# Shaping a minibinder against phosphoribosylglycinamide formyltransferase

The target is phosphoribosylglycinamide formyltransferase from the bacterial candidate phyla.

Target sequence: MNFIVLSSSRGTTFQAVIDAMKKGELKAKCLGLISDRTDRGCVEKAKIAKIPVRIVEKNSGEDREDYDKRLHTAALELGAVPPITNHESRITTYIACIGWMFLLSPWFVRTWKRRMINVHPSLLPKYPGAHAIDDALAAGERETGMTIHYIDEGLDSGEIIVQKNCSIEKDDTLDSLKERLQALEKEWYPKVLQQLENNR

Starting binder sequence: NFNLPIDTSSLDDETLKDLEKAYKKFDKLYNLGKYSDEDFYQLTYAYVDFYEVLYYYREKGKVSPDLARQFYKAVGKMYMDAYKDKKQ

Predicted complex (target, then binder):
Amino acid sequence: MNFIVLSSSRGTTFQAVIDAMKKGELKAKCLGLISDRTDRGCVEKAKIAKIPVRIVEKNSGEDREDYDKRLHTAALELGAVPPITNHESRITTYIACIGWMFLLSPWFVRTWKRRMINVHPSLLPKYPGAHAIDDALAAGERETGMTIHYIDEGLDSGEIIVQKNCSIEKDDTLDSLKERLQALEKEWYPKVLQQLENNR
Amino acid sequence: NFNLPIDTSSLDDETLKDLEKAYKKFDKLYNLGKYSDEDFYQLTYAYVDFYEVLYYYREKGKVSPDLARQFYKAVGKMYMDAYKDKKQ
């Protein structure tokens, strides 16, 4: 199977995906990275790895669906193949969201239905939203985790592929817990992509 | 105020006003009861807006962690019920 990475982040988990491909542990093909800005750390990581890059900056006042159609066009230019109704396709392309910070329009979610994967730093359905790590700390939780799931029309609500727990230590800060959760993401995101490759 | 079983007497006027404004927007969309794709998308944005306002004031010490948890739980349940209805 093929995948496109969609990221607006520094790309530490994306680097783990790159490393897994280099080691032969991930045999799926990365067609490219789509990012919202040239100055994202993920863009530099893609360039070093010689992964094709497309930059899709949101225009001031641009409607979300119009922006997402430009994301879709960028994916097609990289060779992505969306799901085809009533046609048999032997090429499956996934949208692998890694630190994508924007809601996707209903049009994009329908267009890529069951082909979009996300990673979230909580034990979903607990703590959806952008501050999940802070929320778990503020709640006094002794345990949290990471969820890799399909994207659907809800906020962090799609079908769960894998969940992995980690402890919250007494002396944890936001940063130390974030690092522990990132270690889980870096381990498991490449494994999930390989599982999708095995099941094609 | 919120029409929720939550005691807001500890909130200062600015915090209460901002939370009520964000909640009113969400509650209006929630009460549509049946959601087109666009209605549900707007409901999701309104939920995120409320969540971000609540997070902001929690980090400022204006909303206690326990009070914030009560809001997350109540409004989160409303959102998840709407999501389940949309998926039917």
């Amino acid at each position: 199977m093929n995948f496109i990475v969609l990221s607006s982040s520094r790309g530490t988990t994306f680097q783990a995906v790159i490393d897994a491909m280099k080691k032969g542990e991930l045999k799926a093909k990365c067609l490219g990275l789509i990012s919202d800005r040239t100055d994202r750390g993920c863009v530099e990581k893609a360039k070093i790895a010689k992964i094709p890059v497309r930059i899709v900056e949101k225009n001031s006042g641009e409607d979300r669906e119009d922006y997402d159609k430009r994301l879709h066009t960028a994916a097609l230019e990289l060779g992505a193949v969306p799901p085809i109704t009533n046609h048999e396709s032997r090429i499956t392309t996934y949208i692998a969201c890694i630190g994508w910070m924007f809601l996707l329009s209903p049009w994009f979610v329908r267009t890529w239905k069951r082909r979009m994967i996300n990673v979230h730093p909580s034990l979903l359905p607990k703590y959806p939203g952008a501050h999940a790590i802070d929320d778990a700390l503020a709640a006094g939780e002794r345990e949290t985790g990471m969820t890799i799931h399909y994207i659907d029309e809800g906020l962090d609500s799609g079908e769960i592929i894998v969940q992995k727990n980690c402890s919250i230590e007494k002396d944890d800060t936001l940063d130390s817990l974030k690092e522990r959760l990132q270690a889980l993401e870096k381990e498991w995101y490449p494994k999930v992509l390989q599982q999708l490759e095995n099941n094609r | 105020n919120f029409n929720l079983p939550i005691d807001t007497s500890s909130l200062d006027d600015e915090t209460l006003k901002d939370l009520e404004k964000a909640y009113k927007k969400f509650d209006k969309l929630y009460n549509l009861g049946k959601y087109s794709d666009e209605d549900f998308y707007q409901l999701t944005y309104a939920y995120v807006d409320f969540y971000e306002v609540l997070y902001y004031y929690r980090e400022k010490g204006k909303v206690s962690p326990d009070l914030a948890r009560q809001f997350y739980k109540a409004v989160g349940k409303m959102y998840m019920d709407a999501y389940k209805d949309k998926k039917q």

Every structure and effect described here rests on a computed prediction of the interface, not on measurement.

## Binder helices 2 and 3

Round 1 puts glutamate in place of Asp37, glycine in place of Arg58 and isoleucine in place of Tyr79. The predicted binding outlook is strongly negative. Of these, only Arg58, on helix 2, has steady contacts: a salt bridge to target Asp135 and packing against Ala138. Glycine offers neither and can loosen a helix, which may be why no reliable complex emerges.

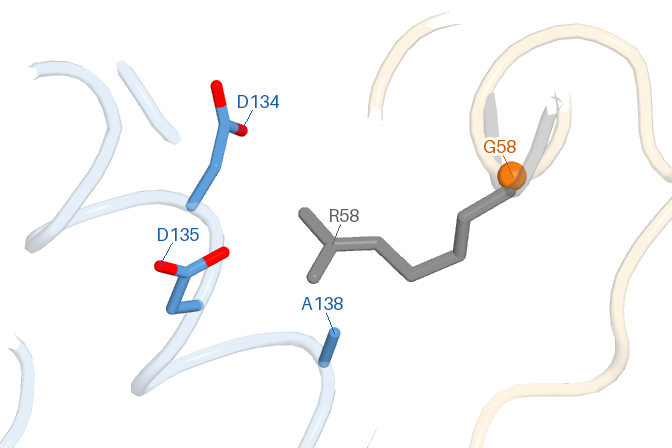
Glycine in place of Arg58, overlaid on the earlier pose near target Asp134, Asp135 and Ala138, with the old residue gray, the new orange and the target's blue. Throughout, dashed lines are the polar contacts of just the one model drawn; the text follows the consensus of the predictions, so the two can differ.

Round 2 tries alanine in place of Tyr55 and phenylalanine in place of Tyr72. For predicted binding, this is a large step backward. Tyr55 lies against target His131 and Asp134, and Tyr72, on helix 3, against Asp135. Losing the first ring or the second's hydroxyl could explain the uncertain placement.

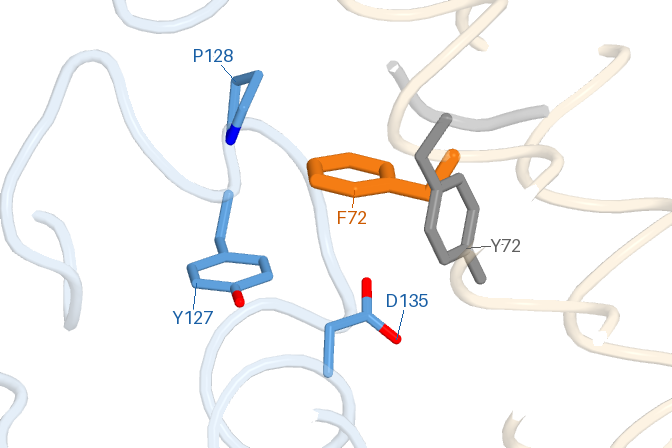
Phenylalanine in place of Tyr72, near target Tyr127, Pro128 and Asp135.

Round 3 uses phenylalanine in place of Arg58 and lysine in place of Arg69. The calculation suggests much poorer binding, with no dependable pose. Phenylalanine cannot form the salt bridge to target Asp135, though the milder change on helix 3, where Arg69 meets target Ala139, may contribute.

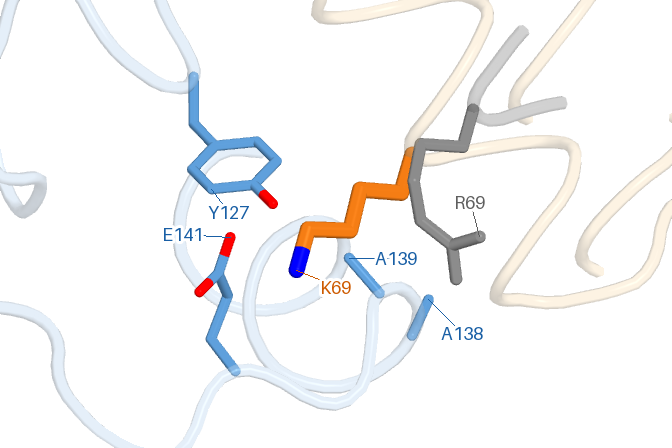
Lysine in place of Arg69, near target Ala138, Ala139 and Glu141.

With leucine in place of Arg69 in round 4, binding would be expected to stay about the same. Leucine only grazes target Ala139, so arginine's packing there seems to add little. The starting sequence remains the working design.

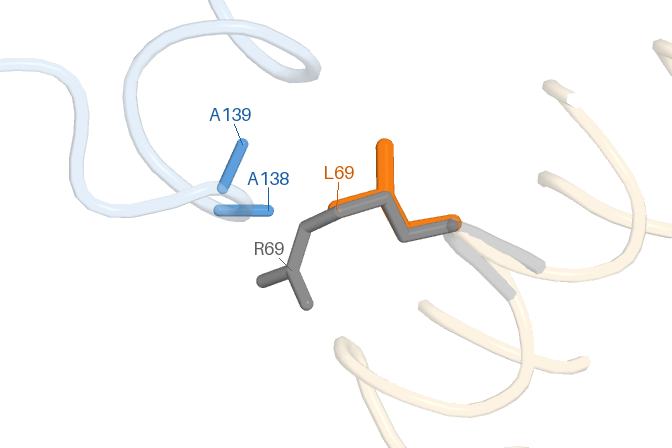
Leucine in place of Arg69, near target Ala138 and Ala139.

Round 5 combines arginine in place of Val48, alanine in place of Tyr55 and alanine in place of Lys87. The modelled outlook is very poor, and the pose is uncertain. Val48, on helix 2, rests against target Leu155, where a long, charged side chain may fit badly. Tyr55's ring is also removed again, while Lys87 has no steady contact to lose.

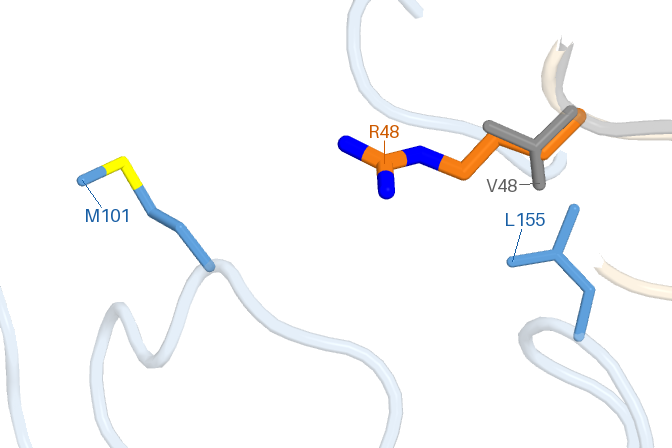
Arginine in place of Val48, overlaid on the earlier pose near target Met101 and Leu155.

Round 6, lysine in place of Tyr79, falls far behind the working design in predicted binding. This helix 3 tyrosine has no steady target partner, so contacts do not explain why the binder no longer docks convincingly.

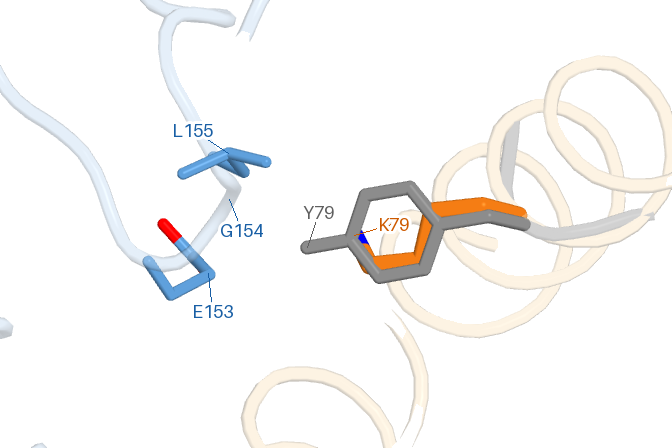
Lysine in place of Tyr79, overlaid on the earlier pose near target Glu153, Gly154 and Leu155.

## Helix 2 and the target's loops

Round 7 brings arginine in place of Tyr51 and leucine in place of Val53. The prediction points to better binding, and both changes enter the working design. Tyr51 only brushes target Pro128 and Asp135. Arginine lies against target Tyr127, hydrogen-bonds to the backbone of Pro128 and Ala130, and forms a salt bridge with Asp135. Its reach and charged tip probably suit this mix of backbone and acid, while position 53 makes no steady contact either way, but this round does not separate the two. Elsewhere, binder Thr44, Tyr45 and Val48 gain loop contacts, and Glu52 loses its hydrogen bond to target His131.

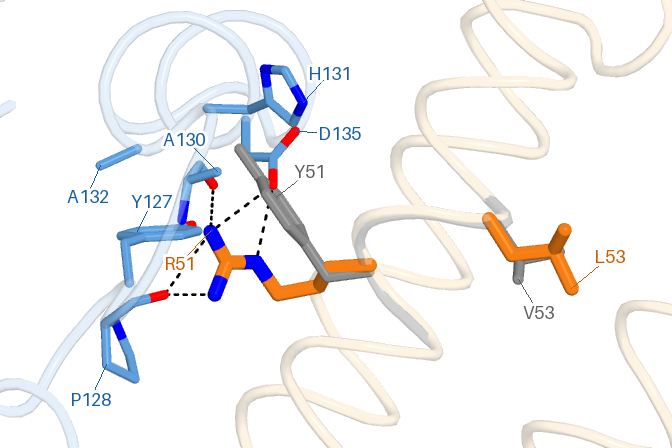
Arginine in place of Tyr51 and leucine in place of Val53, with the old binder overlaid on the new pose near target Tyr127, Pro128, Ala130 and Asp135.

If round 8's serine in place of Arg51, leucine in place of Tyr55 and serine in place of Tyr83 were adopted, predicted binding would suffer badly. Serine seems too short to keep Arg51's bonds, and the rings against target His131 and Pro125 disappear too. Any of these losses could account for the unsettled pose.

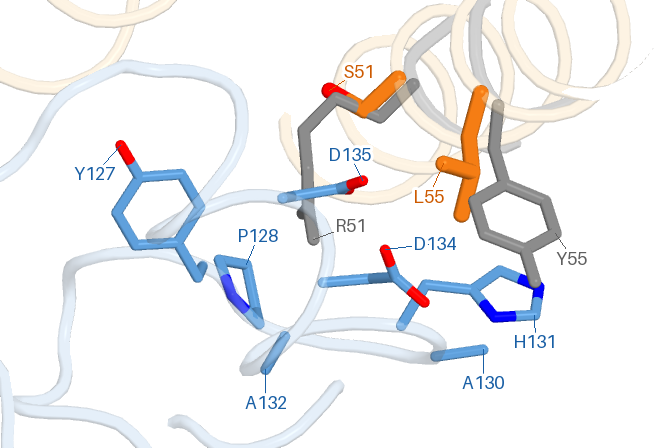
Serine in place of Arg51 and leucine in place of Tyr55, overlaid on the earlier pose near target Tyr127, His131 and Asp135.

Round 9 puts phenylalanine in place of Tyr41. The predicted binding outlook is negative. Both rings sit against target Glu153 and Gly154, so the hydroxyl appears useful, although the contacts do not show why.

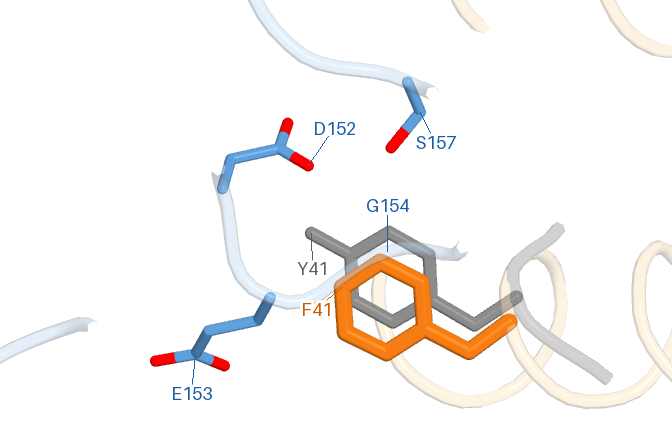
Phenylalanine in place of Tyr41, near target Glu153 and Gly154.

## Around target Asp134 and Asp135

Round 10 tries leucine in place of Glu52, lysine in place of Arg58 and glutamate in place of Tyr72. In modelled binding, this is a major setback, with no trustworthy pose. In the working design, Glu52 hardly meets the target, but Arg58 pairs with both aspartates, and Tyr72 hydrogen-bonds to target Asp135 while covering Ala138 and Ala139. Glutamate may repel Asp135, and lysine may span the two acids less well.

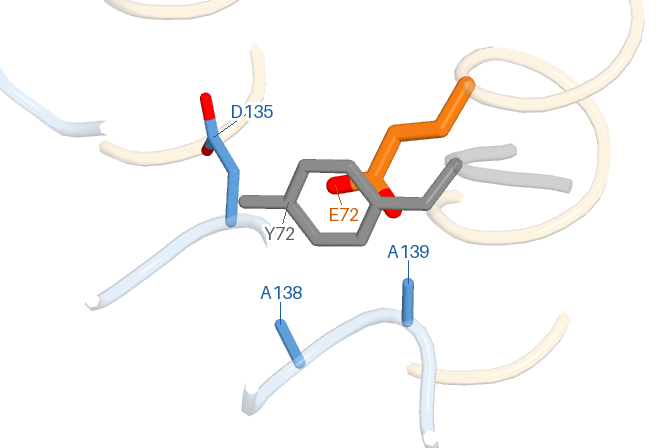
Glutamate in place of Tyr72, near target Asp135, Ala138 and Ala139.

Round 11 uses valine in place of Leu53, arginine in place of Tyr55 and aspartate in place of Glu59. The calculation suggests better binding, and all three join the working design. Arg55 keeps the packing against target His131, adding a hydrogen bond to it and a salt bridge to Asp135. The shorter Asp59 no longer holds a negative charge close to target Asp134. Either effect could outweigh the contacts lost between Tyr41 and target Glu153 and between Arg51 and target Ala130.

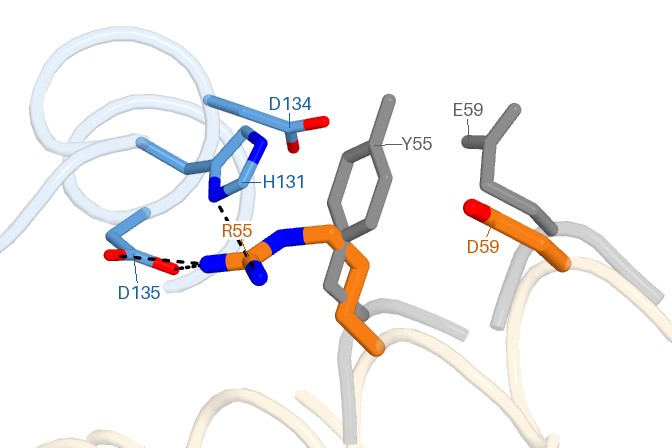
Arginine in place of Tyr55 and aspartate in place of Glu59, near target His131, Asp134 and Asp135.

With round 12's glutamine in place of Arg58, lysine in place of Tyr72 and phenylalanine in place of Tyr83, binding would be expected to weaken sharply. Glutamine cannot keep the salt bridge to target Asp134, lysine lacks the ring covering Ala138 and Ala139, and binder position 83 loses its hydroxyl. No clear pose remains, and the causes cannot be separated.

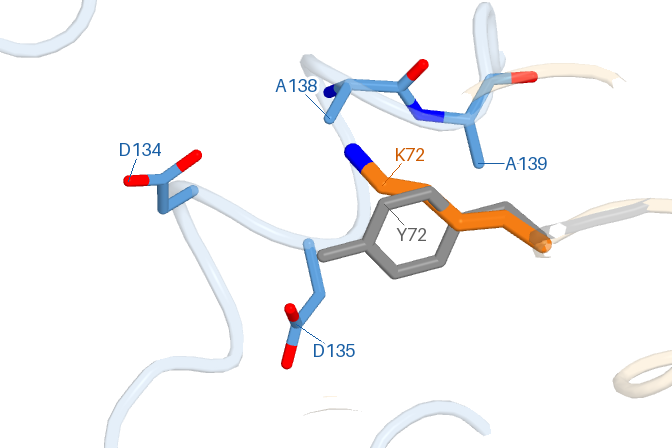
Lysine in place of Tyr72, overlaid on the earlier pose near target Asp135, Ala138 and Ala139.

Round 13 puts tyrosine back in place of Arg51. The computed outlook is strongly negative. Tyrosine still meets target Tyr127 but loses the backbone hydrogen bond to Pro128 and the salt bridge to Asp135, and binder Tyr79 slips off Pro128. This single change supports Arg51 as the source of round 7's gain.

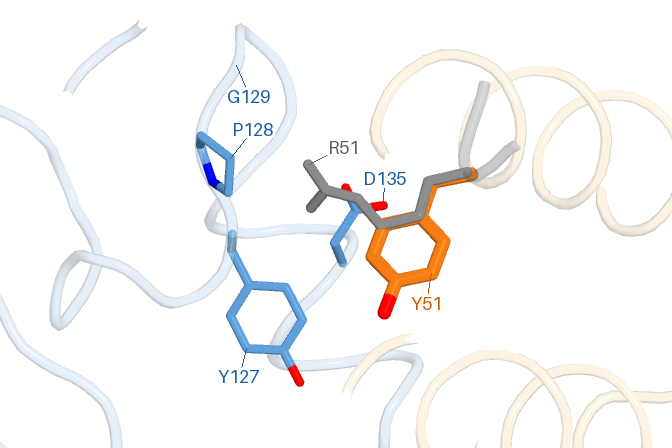
Tyrosine in place of Arg51, near target Tyr127, Pro128 and Asp135.

Round 14 combines tyrosine in place of Val48, leucine in place of Arg51 and leucine in place of Arg69. Predicted binding drops far below the working design's, and the placement becomes doubtful. Leucine cannot make Arg51's polar bonds, and tyrosine may crowd target Pro128 and Gly129, where valine fits. Leu69, about neutral in round 4, is a less likely cause.

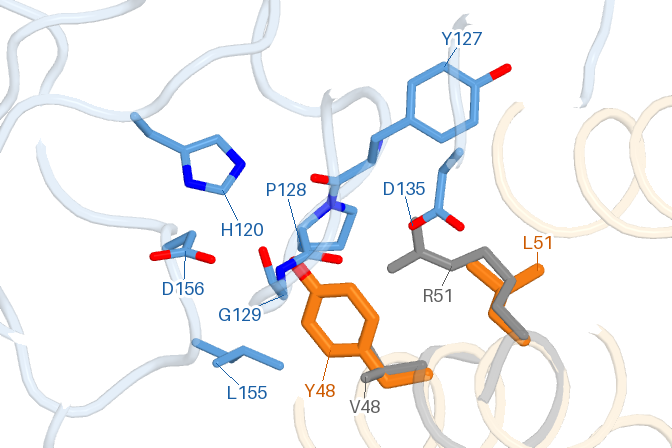
Tyrosine in place of Val48 and leucine in place of Arg51, overlaid on the earlier pose near target Pro128, Gly129 and Asp135.

Round 15 tries lysine in place of Asp59. The prediction indicates better binding, and the working design takes the change. Where aspartate has no steady partner, lysine forms a salt bridge with target Asp134. That attraction apparently outweighs the packing lost by Val48 on target Gly129 and by Arg51 on target Asp135.

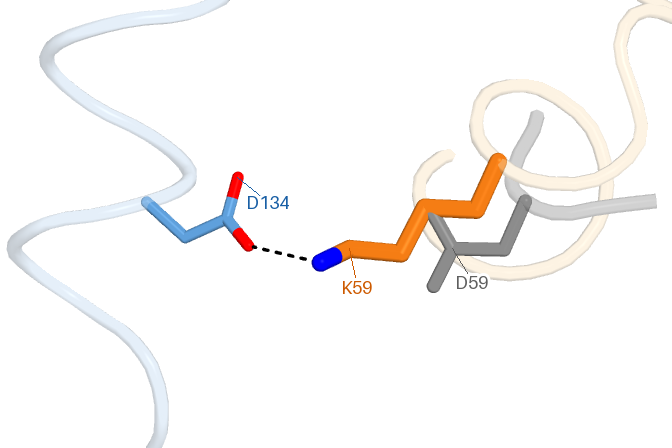
Lysine in place of Asp59, near target Asp134.

## Beside target Pro125 and Leu155

If round 16's methionine in place of Tyr45 and valine in place of Tyr83 were adopted, predicted binding would be severely compromised. The tyrosines rest on target Leu155 and Pro125, respectively. Without them the binder shifts: Met45 skims target Leu103, Val83 meets target Ser157, and Tyr41 and Thr44 lose loop contacts. Binder Asp37 gains a salt bridge to target Arg110 but also approaches the like-charged Glu153. One or both rings probably help position the binder.

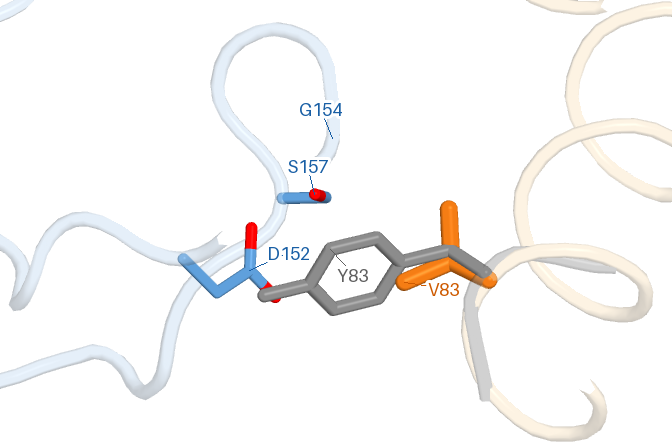
Valine in place of Tyr83, with the old binder overlaid on the new pose near target Asp152, Gly154 and Ser157.

## The whole interface

The best design is the one from round 15, predicted to bind far better than the start. It carries arginine in place of both Tyr51 and Tyr55, and lysine in place of Glu59.

Final binder sequence: NFNLPIDTSSLDDETLKDLEKAYKKFDKLYNLGKYSDEDFYQLTYAYVDFREVLRYYRKKGKVSPDLARQFYKAVGKMYMDAYKDKKQ

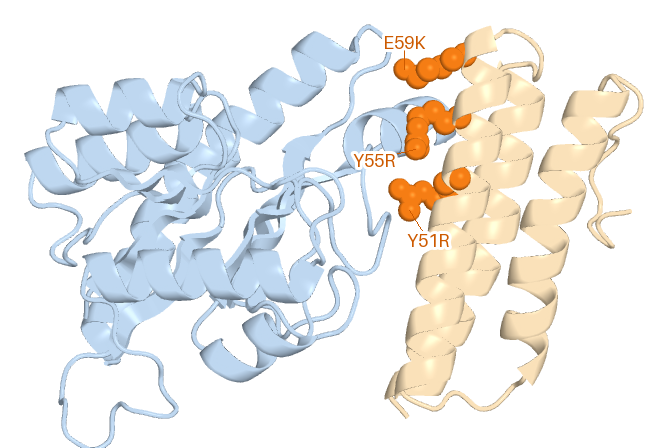
The final complex, with the target pale blue, the binder pale orange and side chains that differ from the start as orange spheres.

The predictions favor long, positive side chains along binder helix 2, facing target Asp134 and Asp135. Single changes support Arg51, which also bonds to the loop backbone, and Lys59. Arg55 and Arg58 add salt bridges, though their evidence comes from combined changes.

Around these charges, the predictions favor keeping the binder's tyrosines: Tyr72 against the target's helix, and Tyr41, Tyr45, Tyr79 and Tyr83 against its loops, alongside a compact Val48. Position 69 appears more tolerant. They argue against acidic side chains near the target's aspartates, uncharged replacements for Arg51 and, more tentatively, bulk at position 48 or the loss of rings that rest on the loops.